Biochemist: Which surface of the target, an EthD domain-containing protein from Lipomycetaceae, does this nanobody cover?

The target sequence is MSTQGLVRVVVMARRKAGLSLEEFQHYLKNNHGPLVAPWLKRYGVVGYVQHHKRQAFSRDGSAPEARGLGDFDSLADFYVPSYEAFQKAFEDPEYFEKVKPDEEKILDMDSVMIVVGVNEPII

The starting nanobody is DVQLQASGGGSVQAGGSLRLSCVASQNIVKYGDVGWYRQVPGSQRERVALIEREKISYAGSVEGRFTISRDNAKNSIYLQMNNLKPEDSAVYYCRAEAWLKYWGQGTQVTVSS

In silico complex, binder last:
């Protein structure tokens, strides 16, 4: 998929206490993703990609989580025509009735970080 | 972008009353978690009152004196503050939460003895 002319929204979060990373990733792929995808599509999201962490490294060999760097369990990319379009999805009653409860089931909601940007392909 | 506008602050004598209002620019008040916080200089912002779904909660220091409410038709949140004390003097902030937490600009409440 070409991302030219699209906004990339990156959402990062830690998993809710008590979940293993494997349980969390399984749920994201098989339950959460399918639940939210139709809702996202209605609001013009043209790409939704889950990044499932396998390994993390720091340059000095220490664990990245111990330094506060890379302290997330979930990273998801959303490709949209504008950030405003993405924001409108979260005003939909469906967000509050279906999506938010599912997020609260598996995410530490206070850990959520969002970065909004654009891709600049170099090669 | 969600914008919250807080108003209704001012100066009042101890024992008096004030009503704070907060109007959201988006349809978040009906479905989101909403509340009021306050802050004095040099301190952390503290919870005053929250509506979380159907649950209402208050800080112990204001329970029985303050009442939070919402008006979904006006997309507004209110804080009725009765029997005000000098210790209630602070900047009051409204907050709404969907997937992000949105804060209003503060409104100053000053209670003189």
């Amino acid at each position: 998929m070409s991302t030219q002319g699209l906004v990339r929204v990156v959402v990062m979060a830690r998993r809710k206490a008590g979940l293993s990373l494997e349980e969390f990733q399984h749920y994201l792929k098989n339950n959460h993703g399918p639940l939210v995808a139709p809702w996202l599509k209605r609001y013009g999201v043209v790409g939704y990609v889950q990044h499932h962490k396998r390994q993390a490294f720091s340059r000095d060999g220490s664990a990245p989580e111990a330094r506060g760097l890379g302290d997330f369990d979930s990273l998801a990319d959303f490709y949209v025509p504008s950030y405003e379009a993405f924001q409108k999805a979260f005003e939909d009653p469906e967000y509050f009735e279906k999506v938010k409860p599912d997020e609260e089931k598996i995410l530490d909601m206070d850990s959520v970080m969002i970065v909004v940007g654009v891709n600049e392909p170099i090669i | 972008d969600v914008q919250l506008q807080a108003s209704g602050g001012g100066s009042v004598q101890a024992g008096g009353s004030l009503r704070l209002s907060c109007v959201a620019s988006q349809n978040i008040v009906k479905y989101g978690d909403v509340g009021w916080y306050r802050q004095v200089p040099g301190s952390q912002r503290e919870r005053v009152a929250l509506i979380e779904r159907e649950k209402i909660s208050y800080a112990g220091s204001v329970e029985g004196r303050f009442t939070i409410s919402r008006d979904n038709a006006k997309n507004s949140i209110y804080l009725q503050m009765n029997n005000l004390k000098p210790e209630d003097s602070a900047v009051y902030y409204c907050r709404a939460e969907a997937w992000l937490k949105y804060w209003g600009q503060g409104t100053q409440v000053t209670v003189s003895s």

Structural biologist: A mostly helical patch, where F90, Y95 and F96 lie near the charged K100, E104 and D110, with V11 and I114 on strands. Numbering is sequential along each chain. The structures and binding effects, however reasonable they look, are computed and unmeasured.

Biochemist: What does W99->L do in the binder's CDR3?

Structural biologist: It ranks better and becomes the parent. Leucine keeps tryptophan's contacts with target V11, F90 and I114, loses F86, gains V112, and hydrogen-bonds to Y95 through its backbone. A smaller side chain probably settles more easily into this hydrophobic site.

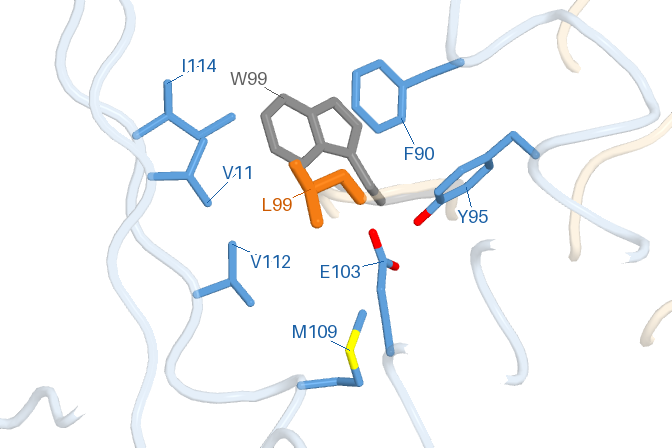
Binder W99->L among target V11, F90, Y95 and I114, with the old side chain gray, the new orange and target residues blue. Only one of the repeated predictions is pictured each time, with dashes for its possible hydrogen bonds; the text follows the consensus of the predictions, so the two can differ.

Biochemist: And D33->Y in CDR1, with E97->R and L100->F in CDR3?

Structural biologist: That design ranks far worse, with no reliable pose. In the parent, both acids pair with target K100, and binder L100 touches target I114. Removing both acids may matter, but the substitutions cannot be separated.

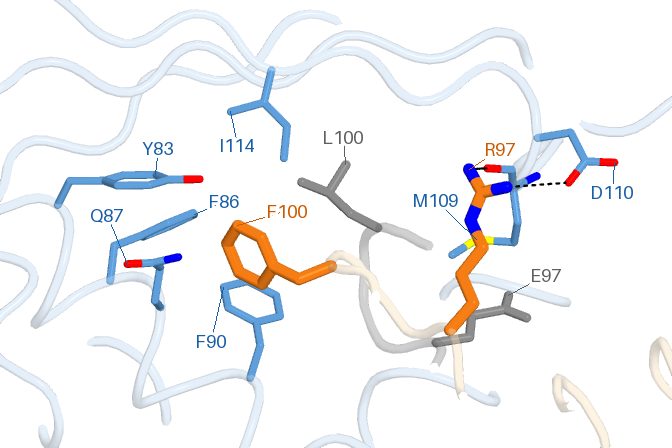
Binder L100->F and E97->R near target F90, D110 and I114.

Biochemist: What about L99->N?

Structural biologist: The ranking hardly moves. The polar asparagine retains only target F90 among leucine's partners, so the contacts don't explain the tolerance. Leucine stays.

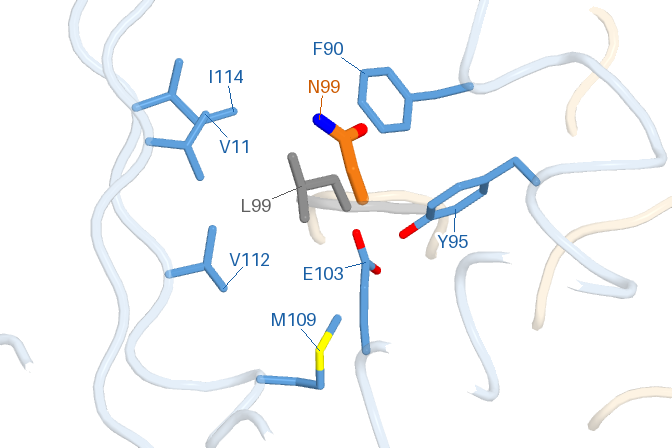
Binder L99->N near target V11, F90 and V112.

Biochemist: How does G32->M in CDR1 fare?

Structural biologist: It is expected to be a weaker binder. Methionine rests on target F96, which glycine only grazes, and new contacts form with target E91 and E97. But binder E97 loses target K100, and binder L99 loses V11, suggesting that the bulk displaces CDR3.

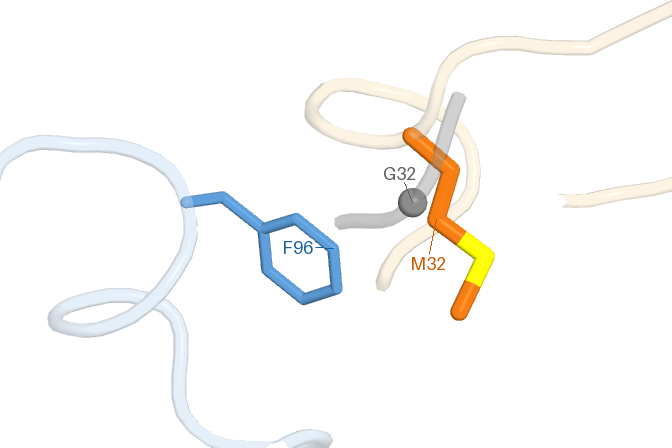
Binder G32->M beside target F96.

Biochemist: Suppose CDR3 takes E97->A, A98->G and L99->W together?

Structural biologist: By the model, it is far less likely to bind, and its placement is uncertain. This removes the acid facing target K100 and the methyl against F96, while restoring the bulky tryptophan. Any of these could contribute.

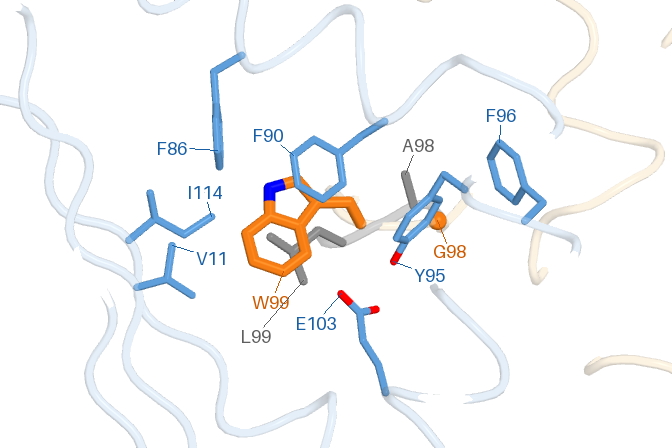
Binder L99->W and A98->G near target F90, Y95 and F96.

Biochemist: What happens with Y31->R in CDR1?

Structural biologist: It ranks about level, and tyrosine is kept. The ring lies against target P93 and F96, whereas arginine only brushes F96, so that stacking seems dispensable here.

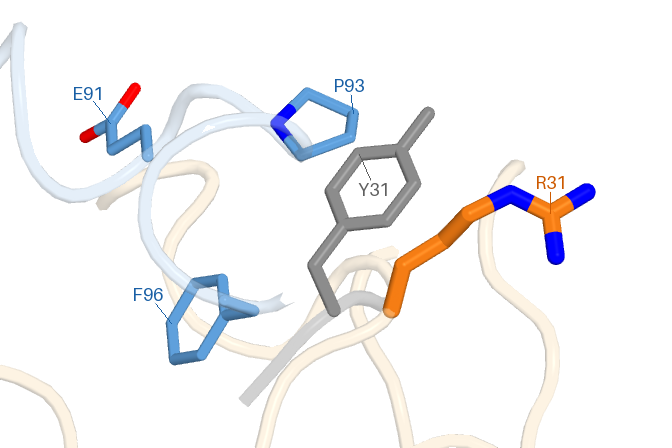
Binder Y31->R near target P93 and F96.

Biochemist: And E97->R alone?

Structural biologist: A weaker binder is expected. Glutamate's salt bridge to target K100 gives way to one between arginine and target D110, and binder L99 loses V11. The lysine presumably repels arginine, and the new pairing doesn't compensate.

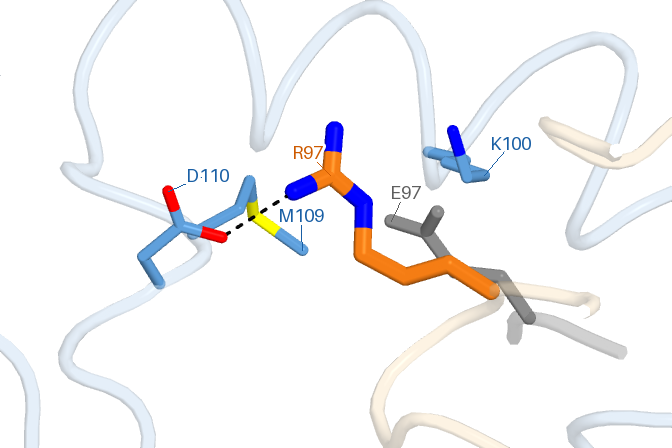
Binder E97->R near target K100 and D110.

Biochemist: What about E97->Y?

Structural biologist: That ranks far worse, without a dependable pose. Tyrosine cannot reproduce the charge pairing with target K100, and its rigid ring may crowd the interface.

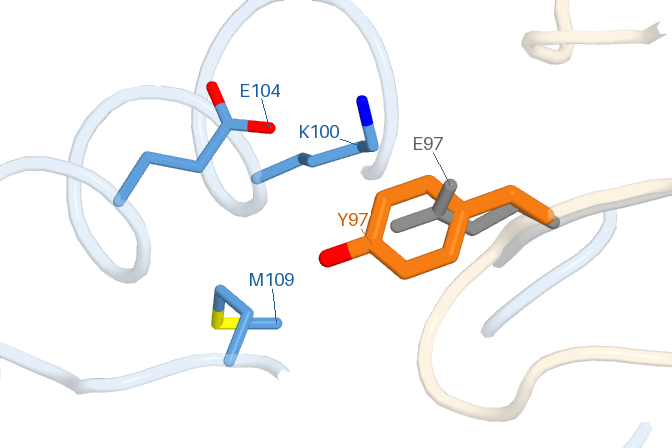
Binder E97->Y near target K100, E104 and M109.

Biochemist: Does N27->V in CDR1 change anything?

Structural biologist: By the model, it is about as likely to bind. Asparagine skims target E91, while valine contacts both E91 and F96. Binder E97 loses its salt bridge to target K100, perhaps cancelling that gain. The parent stands.

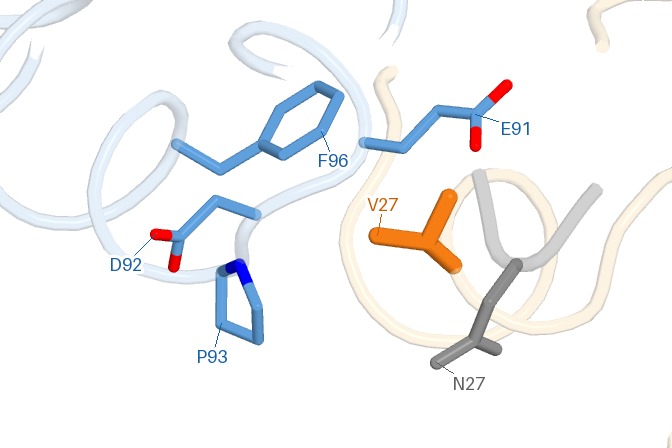
Binder N27->V near target E91 and F96, with the old binder laid onto the new pose.

Biochemist: How about Y31->G, G32->A and L100->S together?

Structural biologist: The design ranks far worse and finds no convincing pose. It gives up the ring against target P93 and F96 and the leucine against I114, while adding a methyl near F96. Lost hydrophobic surface is a possible cause, though no single substitution can be blamed.

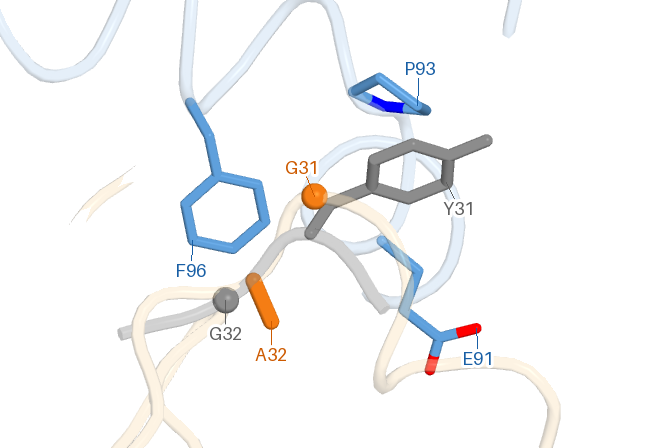
Binder Y31->G and G32->A near target P93 and F96.

Biochemist: And E52->K in CDR2, with A98->K and K101->R in CDR3?

Structural biologist: This is expected to be a stronger binder, and all three carry forward. Binder position 52, previously without a steady partner, forms a salt bridge with target E104 despite the nearby positive K100. Binder K98 extends alanine's F96 contact to F90 and Y95, plausibly using its long hydrocarbon stem. Binder R101 preserves the bridge to D110. The credit belongs to the set.

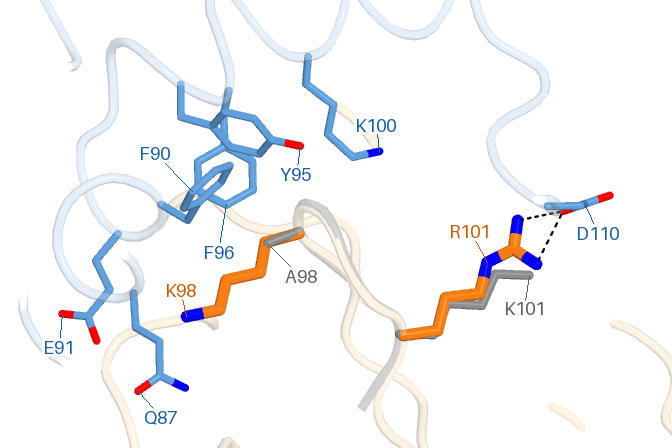
Binder A98->K and K101->R near target F90, Y95, F96 and D110.

Biochemist: What does G32->A do by itself on this parent?

Structural biologist: It ranks better and is carried forward. Alanine, like glycine, scarcely meets target F96, but binder D33 now leans on that residue and binder R53 hydrogen-bonds to its backbone. Binder K98 trades packing against F90 and F96 for a hydrogen bond to the F90 backbone. A methyl may steady the loop without methionine's bulk.

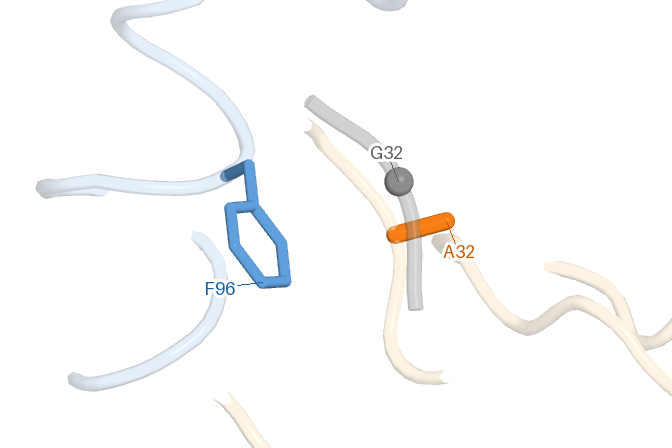
Binder G32->A beside target F96.

Biochemist: What about R53->S in CDR2?

Structural biologist: The model makes it less likely to bind. Arginine's hydrogen bond to the target F96 backbone disappears, as does binder D33's contact with F96. Serine is probably too short to bridge the gap.

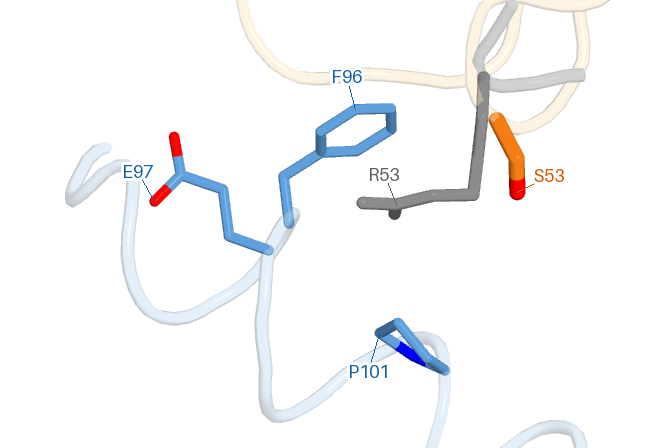
Binder R53->S near target F96, E97 and P101.

Biochemist: And Y31->W?

Structural biologist: There is no clear change in ranking. Tryptophan keeps target P93 and F96 and also reaches target E97, but the larger ring apparently adds little. Tyrosine remains.

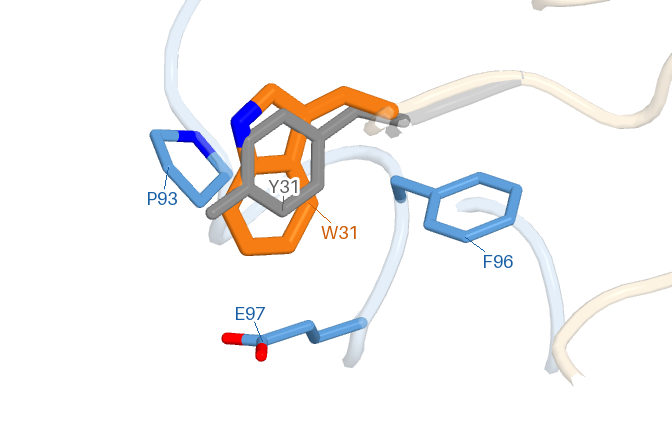
Binder Y31->W near target P93, F96 and E97.

Biochemist: What about Y31->G alone?

Structural biologist: It is expected to be a far weaker binder. The packing on target P93 and F96 largely vanishes, and binder D33 and R53 lose their hold on F96, although binder K98 gains contacts with F90 and Y95. Since arginine is tolerated on an earlier parent, I infer that a substantial side chain supports this loop, whether aromatic or not.

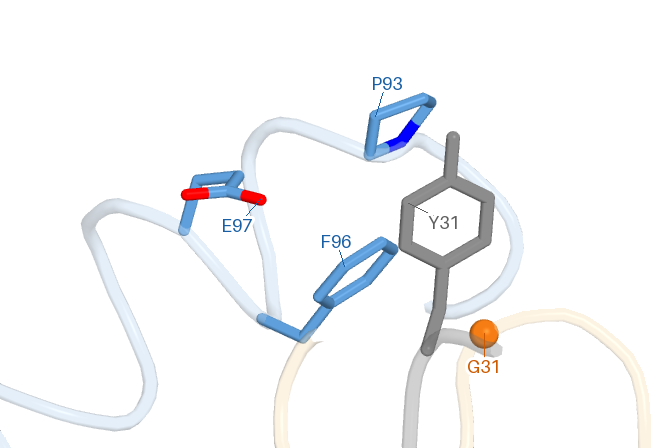
Binder Y31->G near target P93 and F96.

Biochemist: How does K30->Q in CDR1 compare?

Structural biologist: It ranks much the same and isn't kept. Both side chains make only glancing contact with target F96, so the charge here seems unimportant.

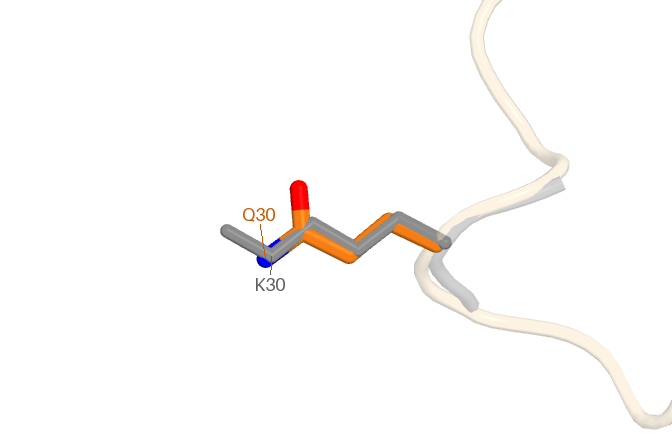
Binder K30->Q, with no target residue close enough to be drawn.

Biochemist: And Y31->W, R53->K and E97->D together?

Structural biologist: Predicted binding is about unchanged, so the parent stays. Tryptophan again adds target E97, and lysine exchanges the F96 backbone bond for a salt bridge with target E104. The shorter aspartate loses the bridge to target K100 but also avoids the like-charged E104. Binder D33 and K98 each lose a contact, while binder D1 and Q26 approach target Q87 and E91. Gains and losses may balance.

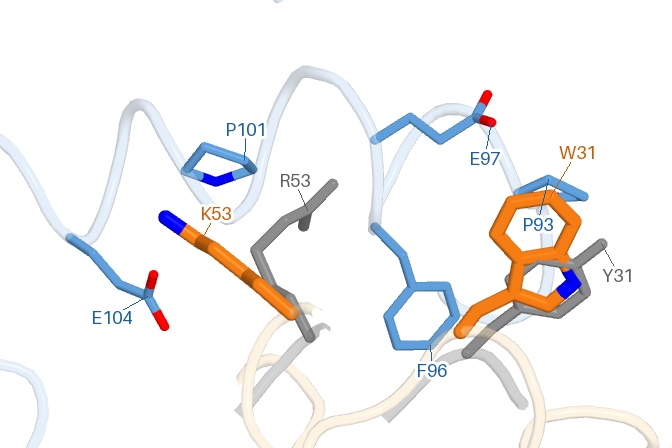
Binder Y31->W and R53->K near target P93, F96 and E104.

Biochemist: What does D33->N do?

Structural biologist: It ranks far worse, and no trustworthy pose emerges. Aspartate touches target F96 and pairs with K100, despite the neighboring E104. Asparagine is similar in size but neutral, which points to the negative charge as what matters.

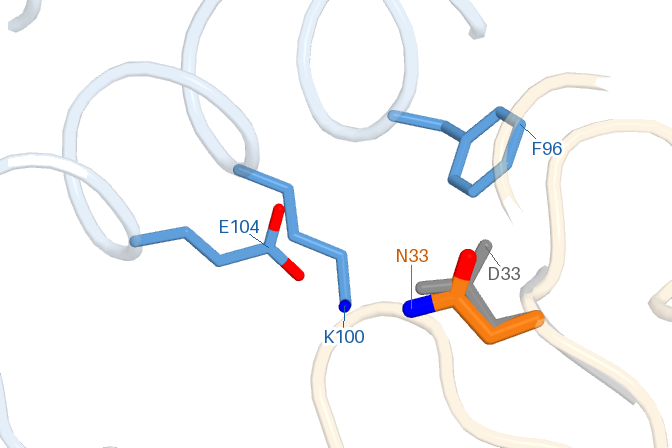
Binder D33->N near target F96, K100 and E104, with the variant laid onto the earlier design's pose.

Biochemist: Which design is best overall?

Structural biologist: The one combining W99->L, E52->K, A98->K, K101->R and G32->A. It ranks far better than the start, with a moderately confident predicted interface.

Its sequence is DVQLQASGGGSVQAGGSLRLSCVASQNIVKYADVGWYRQVPGSQRERVALIKREKISYAGSVEGRFTISRDNAKNSIYLQMNNLKPEDSAVYYCRAEKLLRYWGQGTQVTVSS

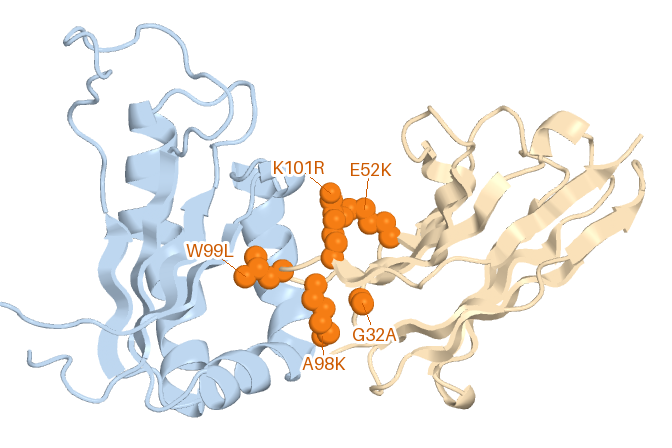
The whole final complex, with the target pale blue, the binder pale orange and side chains that differ from the start as orange spheres.

Biochemist: So what does this target want from a binder?

Structural biologist: The predictions favor acids facing target K100, above all binder D33, supported by E97. Around target F96, they favor a substantial side chain at binder 31, alanine at 32 and a long basic residue at 53. At binder 99, leucine suits the site formed by target V11, F90, V112 and I114, though asparagine is tolerated. Binder L100 adjoins it but is never varied alone. Binder K52, K98 and R101 are favored as a group, meeting target E104, the F90 and Y95 patch, and D110, respectively.

The predictions argue against neutralizing binder 33, and against glycine at 31, methionine at 32, serine at 53, arginine or tyrosine at 97, and tryptophan at 99.